The nanobody covered a largely helical face of the target, a DauR-like helix-turn-helix domain protein from Dermacoccaceae. This surface combines exposed aromatic rings with polar side chains, several arginines and stretches of loop.

Target: MSESSSRLEDALSELLERVGGVVVSDPQPDDVPITFDGSTIHVRVPAAEHDLSDGLSRLIQSVETELGAPLSSLPRAQKQHAVRLLEERGAFEMRRSAETVAEAMNLSRFTIYNYLNRMRESS

Starting nanobody: EVQLVESGGGLVQPGGSLRLSCTTSTSILIFEGMGWYRQAPGKQRELVASIAKSGQLEYADSMKGRFTISRDNARNTVFLEMNNLTTEDTAVYYCNALKLIGDNVVEFYWGQGTQVTVSS

Residues are numbered sequentially along each chain, not by an antibody scheme. All structures and binding effects were computed rather than measured, and may be mistaken. Each trial mutated the baseline, the best nanobody up to that point.

## Trial 1

Mutating Glu58 to Asp and Tyr59 to Asp in CDR2, with Asn104 to Met in CDR3, left predicted affinity essentially unchanged, and the baseline stayed. The shorter Asp58 lost the salt bridge to target Arg76 but hydrogen-bonded to target Ser108 and Thr111, while the Asp59 backbone bonded to that arginine. Met104 traded hydrogen bonds for contact with target Glu93. Gains and losses may have cancelled.

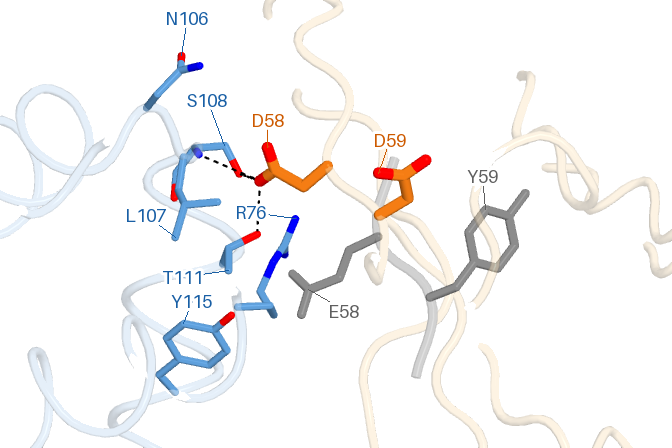
Glu58 to Asp and Tyr59 to Asp near target Arg76, Ser108 and Thr111, with old side chains gray, new ones orange and target residues blue. Only one of the repeated predictions is pictured each time, with dashes for its possible hydrogen bonds; the description keeps to bonds found in a majority of the models.

## Trial 2

Gly33 to Leu in CDR1 and Leu100 to Phe in CDR3 ranked far lower and were dropped. Gly33 had grazed target Phe110, and Leu100 had rested against target Tyr113. Both replacements added bulk, but without a reliable model of the complex, crowding remained a guess.

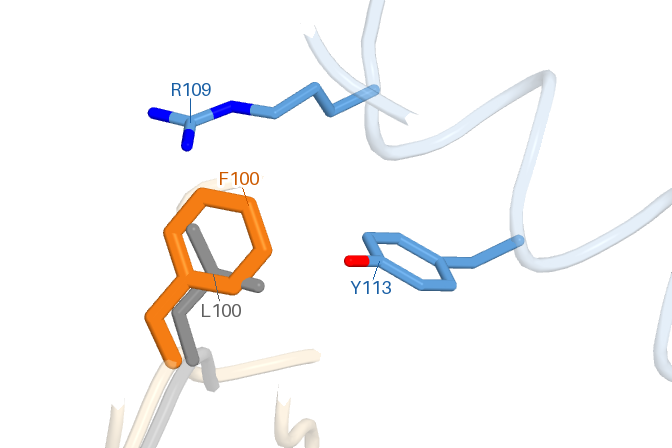
Leu100 to Phe, laid onto the baseline pose beside target Arg109 and Tyr113.

## Trial 3

Gln56 to Leu, Glu58 to Gly and Asn104 to Tyr gave a much poorer predicted binder, which was discarded. Its position on the target was uncertain. The original residues had all made hydrogen bonds, and Glu58 had also paired with target Arg76, so removing these polar anchors together may have been too costly.

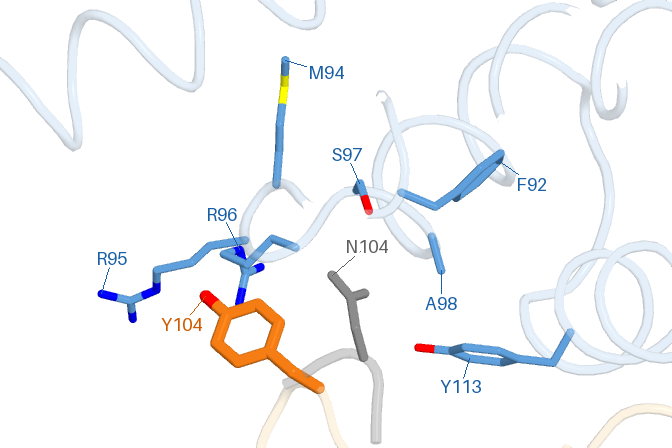
Asn104 to Tyr, overlaid on the baseline pose near target Met94, Ser97 and Tyr113.

## Trial 4

Predicted affinity increased greatly with Ser50 to Leu, Glu58 to Asp and Val106 to Pro, which formed the new baseline. In CDR2, Ser50 had touched only target Phe110, whereas Leu50 also reached Thr111 and Asn114, plausibly filling space that serine left empty. Asp58 this time retained the salt bridge to target Arg76 and the hydrogen bond to Tyr115. Pro106, like the valine, lay against target Tyr113 and may have stiffened CDR3. The individual contributions could not be separated.

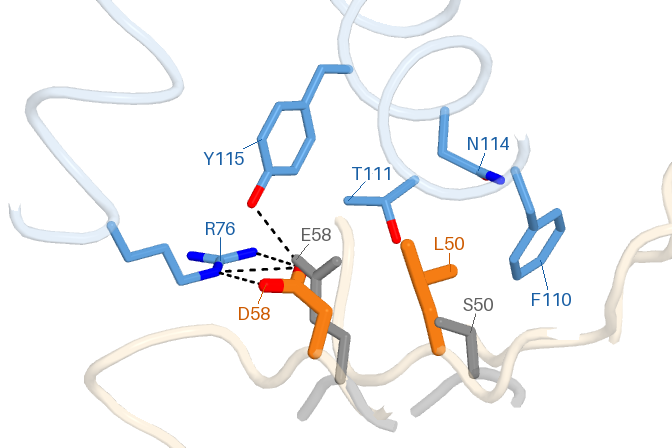
Glu58 to Asp and Ser50 to Leu with target Arg76, Phe110, Thr111, Asn114 and Tyr115.

## Trial 5

Two CDR3 mutations, Asn96 to His and Leu98 to Ala, were predicted to strengthen binding and were carried forward. His96 preserved the hydrogen bond to target Asn114 and added ring contacts with that residue and Phe110. Ala98 still touched target Phe110 but no longer reached Tyr113. The smaller alanine may have made room for the histidine, although neither was tested alone.

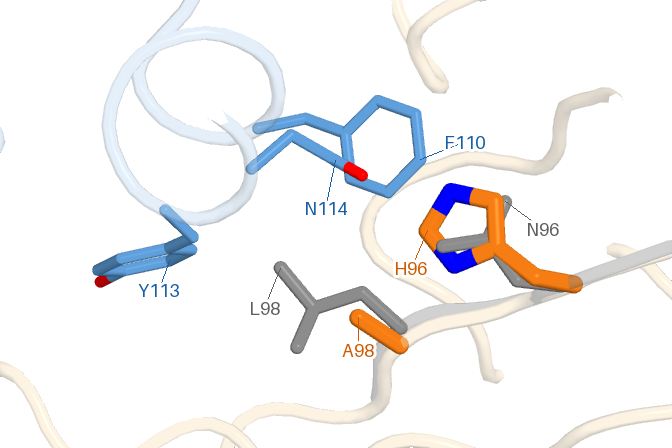
Asn96 to His and Leu98 to Ala beside target Phe110, Tyr113 and Asn114.

## Trial 6

Met34 to Leu, Leu50 to Asp and Phe108 to Tyr were predicted to destabilize the complex severely and were not kept. Asp50 hydrogen-bonded to target Asn114 but lost the leucine's close fit against that residue and Thr111. Placing a charge beside the target's Phe110 ring was probably unfavorable. Position 34 remained peripheral, and a new hydrogen bond from Tyr108 to the backbone of target Tyr113 did not rescue the variant.

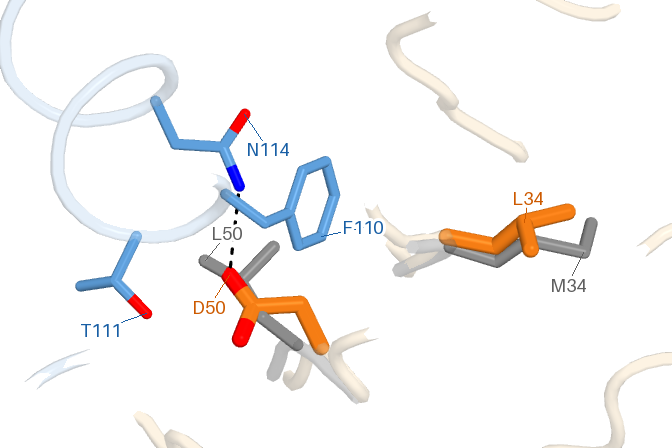
Leu50 to Asp and Met34 to Leu near target Phe110, Thr111 and Asn114.

## Trial 7

With Gly35 to Leu and Leu100 to Asp, the nanobody ranked far lower, and the baseline stood. No dependable binding arrangement emerged. Gly35 had sat at the edge of target Phe110, where a side chain might not fit, and aspartate was a poor chemical substitute for the leucine against target Tyr113.

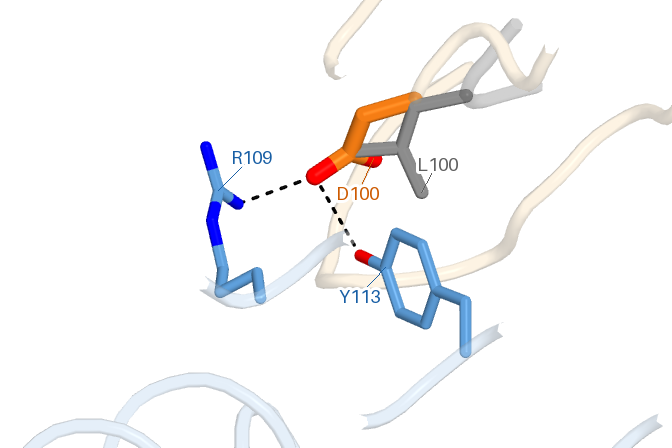
Leu100 to Asp with target Arg109 and Tyr113.

## Trial 8

Glu32 to Pro, Leu50 to Val and Pro106 to His sharply decreased predicted affinity and were rejected. The complex could not be modelled with confidence. Proline could not reproduce the salt bridge from CDR1 Glu32 to target Arg109, and the other mutations altered residues that had met target Phe110 and Tyr113. Any of these could have mattered.

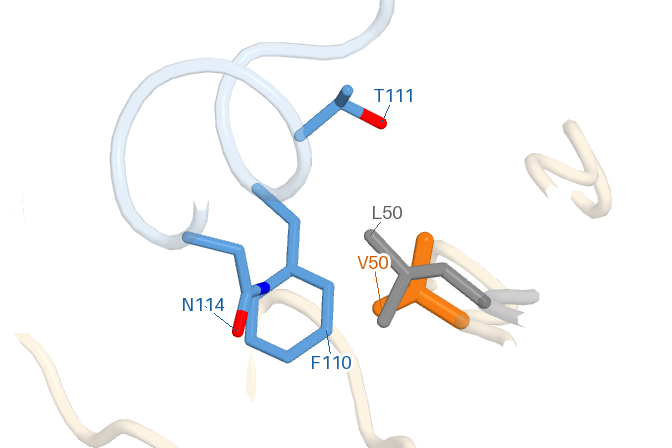
Leu50 to Val with target Phe110, Thr111 and Asn114.

## Trial 9

The combination of Gly35 to Asp, Leu100 to Gly and Phe108 to Leu ranked far below the baseline and was set aside. Its placement was unresolved. Leu100 and Phe108 had both covered target Tyr113, so shrinking them presumably exposed that ring, while Asp35 may have brought a charge close to target Phe110.

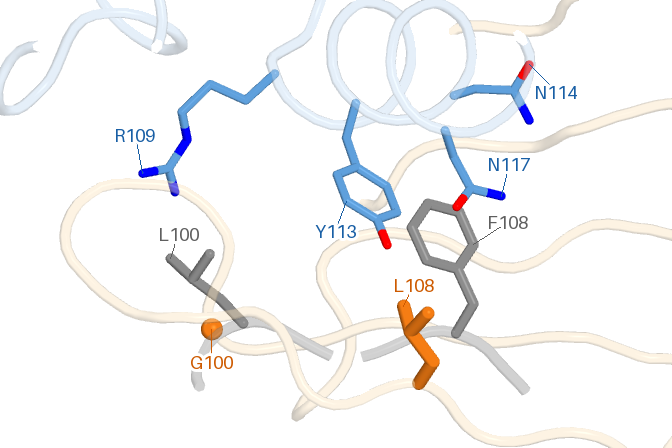
Phe108 to Leu and Leu100 to Gly near target Arg109, Tyr113 and Asn117.

## Trial 10

Glu32 to Asp, His96 to Asn and Asp103 to Glu were predicted to weaken binding greatly, so none was retained. Asp32 kept its charge but lost the salt bridge to target Arg109, apparently for lack of reach. Asn96 gave up the histidine's contact with target Phe110 and its hydrogen bond to Asn114. Glu103 gained a salt bridge to target Arg95, which evidently did not compensate.

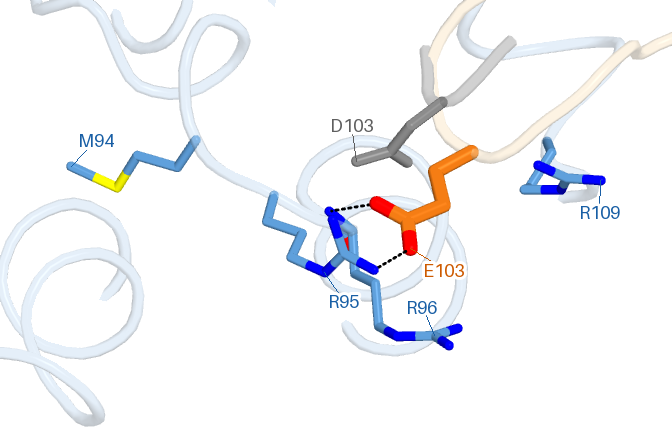
Asp103 to Glu among target Met94, Arg95, Arg96 and Arg109.

## Trial 11

A poorer predicted binder resulted from Glu32 to Asp, Ile51 to Val and Gln56 to Leu, leaving the baseline in place. Asp32 again failed to pair with target Arg109. Leu56 still touched target Leu107 but could not make the glutamine's hydrogen bonds to the backbone of target Asn106 and Ser108. Position 51 had little contact before or after.

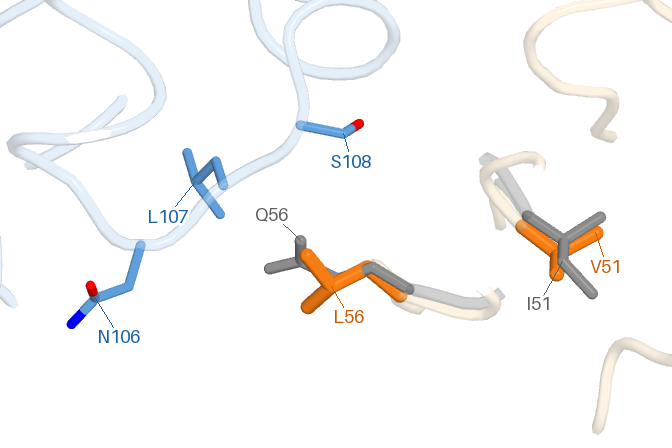
Gln56 to Leu and Ile51 to Val with target Asn106, Leu107 and Ser108.

## Trial 12

Leu50 to Val with Tyr59 to Ser ranked much lower and was not adopted. Val50 touched target Phe110 but fell short of Thr111 and Asn114, and nanobody Ala52 also lost contact with that ring. Ser59 preserved the backbone hydrogen bond to target Arg76. This suggested that the shorter side chain at position 50 was the main cost, though an effect of losing Tyr59 could not be excluded.

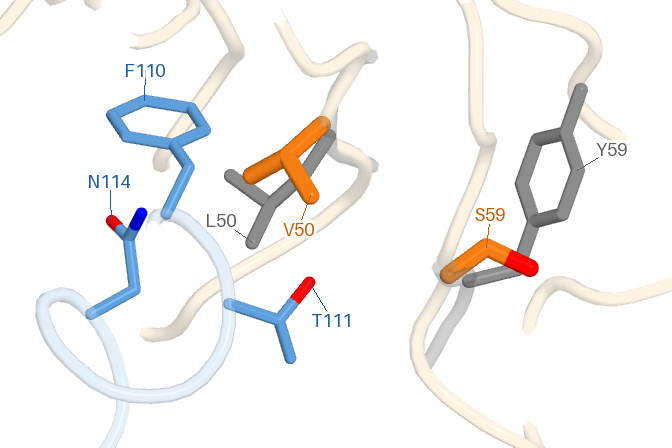
Leu50 to Val and Tyr59 to Ser with target Phe110, Thr111 and Asn114.

## Trial 13

Predicted affinity fell steeply with Met34 to Tyr, His96 to Trp and Asn104 to Ile, and the variant was discarded. No trustworthy structure of the complex was obtained. Tryptophan may have been too large for the histidine's site beside target Phe110 and Asn114. Isoleucine lacked the amide of Asn104, a residue that had hydrogen-bonded to target Ser97 and the nearby backbone.

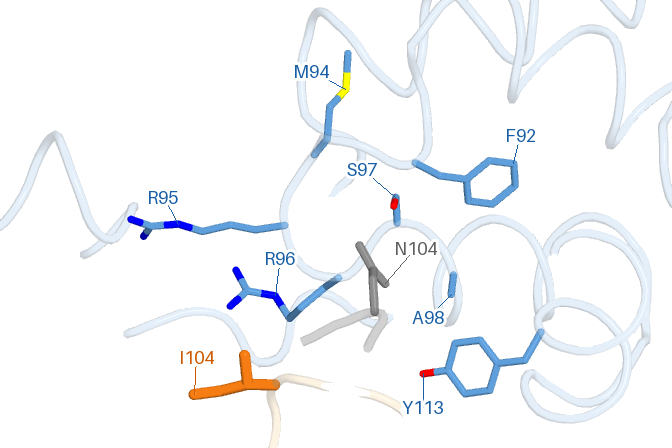
Asn104 to Ile, superimposed on the baseline pose near target Phe92, Met94, Ser97 and Ala98.

## Trial 14

Met34 to Tyr, Asp58 to Trp and Asn104 to Ser were predicted to destabilize the complex greatly and were dropped. Trp58 contacted the same target residues as the aspartate but could not form a salt bridge with Arg76. Ser104 made no lasting contact, and neighboring Asp103 lost its hold on target Arg95 and Arg96. Tyr34 stayed marginal, so the lost polar interactions seemed the likelier cause.

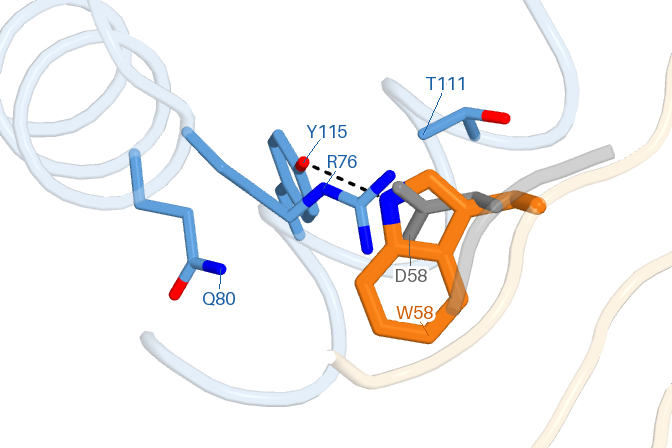
Asp58 to Trp beside target Arg76, Gln80, Thr111 and Tyr115.

## Trial 15

Gly33 to Pro and Ala98 to Leu produced a far poorer predicted binder, and the baseline was unchanged. The binding mode was uncertain. Both original residues had bordered target Phe110. Leucine had been accommodated at position 98 in the starting design, so it may have fitted less well beside His96, or proline may have distorted CDR1.

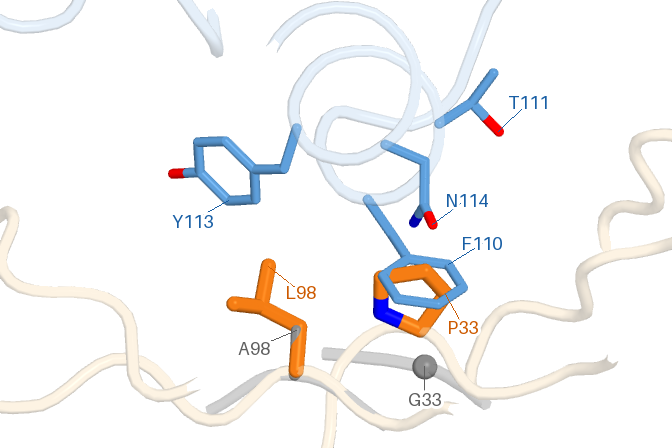
Ala98 to Leu and Gly33 to Pro, placed on the baseline pose near target Phe110 and Tyr113.

## Trial 16

Ala98 to Ile and Phe108 to Thr decreased predicted affinity and were not kept. Ile98 added contact with target Tyr113. Thr108 hydrogen-bonded to target Asn117 but no longer lay across that residue and Tyr113 as the phenylalanine had. The broad aromatic contact may have been worth more than either gain.

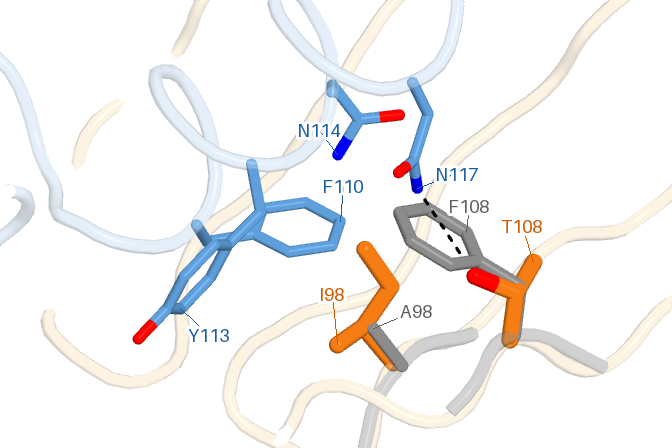
Ala98 to Ile and Phe108 to Thr with target Phe110, Tyr113 and Asn117.

## Trial 17

Phe31 to Leu, Gln56 to Met and Tyr59 to Ile ranked higher and became the baseline. Met56 gave up the glutamine's hydrogen bonds but stayed against both target Leu107 and Ser108, perhaps fitting better than the branched leucine tried earlier. Ile59 kept the backbone bond to target Arg76, and position 31 had no persistent contact in either form. Nanobody Leu47 gained contact with target Arg118, while Lys53 came close to the similarly charged target Arg109. These contacts did not clearly explain the improvement.

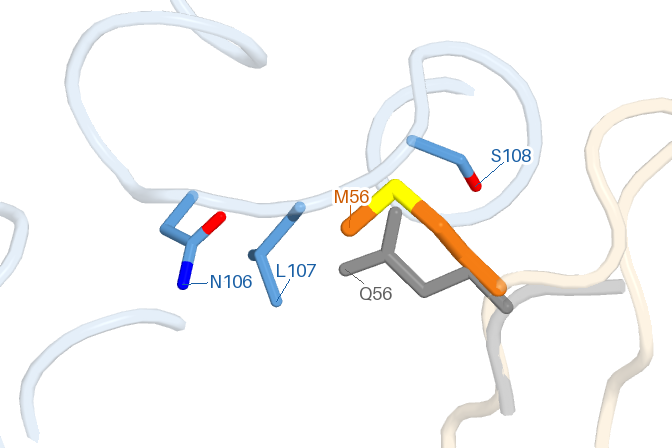
Gln56 to Met against target Asn106, Leu107 and Ser108.

## The best design and what the predictions favor

The best design came from trial 17, ranked far above the start and had a confidently modelled interface. It carried Leu31, Leu50, Met56, Asp58, Ile59, His96, Ala98 and Pro106.

Final nanobody: EVQLVESGGGLVQPGGSLRLSCTTSTSILILEGMGWYRQAPGKQRELVALIAKSGMLDIADSMKGRFTISRDNARNTVFLEMNNLTTEDTAVYYCHAAKLIGDNVPEFYWGQGTQVTVSS

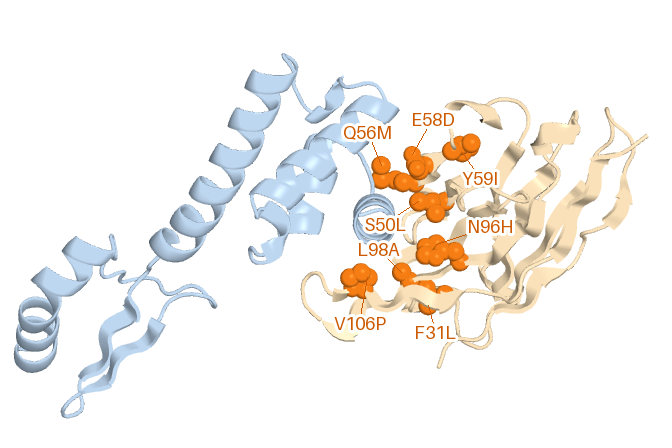
The final complex, with the target pale blue, the nanobody pale orange and side chains that differ from the start as orange spheres.

Because mutations were always tested in groups, preferences at single positions remain inferences. The predictions favored a close fit around the target's aromatic rings. Target Phe110 and Asn114 suited a leucine at nanobody position 50 and a hydrogen-bonding histidine at 96, with a small alanine at 98. Target Tyr113 suited nonpolar cover from Leu100, Pro106 and Phe108, and target Leu107 accepted a flexible methionine at 56.

Around this core, the predictions favored acids that reached the target's arginines: glutamate at 32 for Arg109 and Asp58 for Arg76. Nanobody Asp103 and Asn104 held the target segment from Met94 to Ala98, although methionine at 104 was tolerated in one combination. Framework Tyr37 and Arg45, never mutated, bonded to target Asn114 and Glu121, respectively.

The predictions disfavored combinations that shortened Glu32, Leu50 or Phe108, put a charge at 50 or 100, removed the acid at 58, or replaced Gly33 or Gly35. An added hydrogen bond or salt bridge did not appear to make up for lost contact with the aromatic core.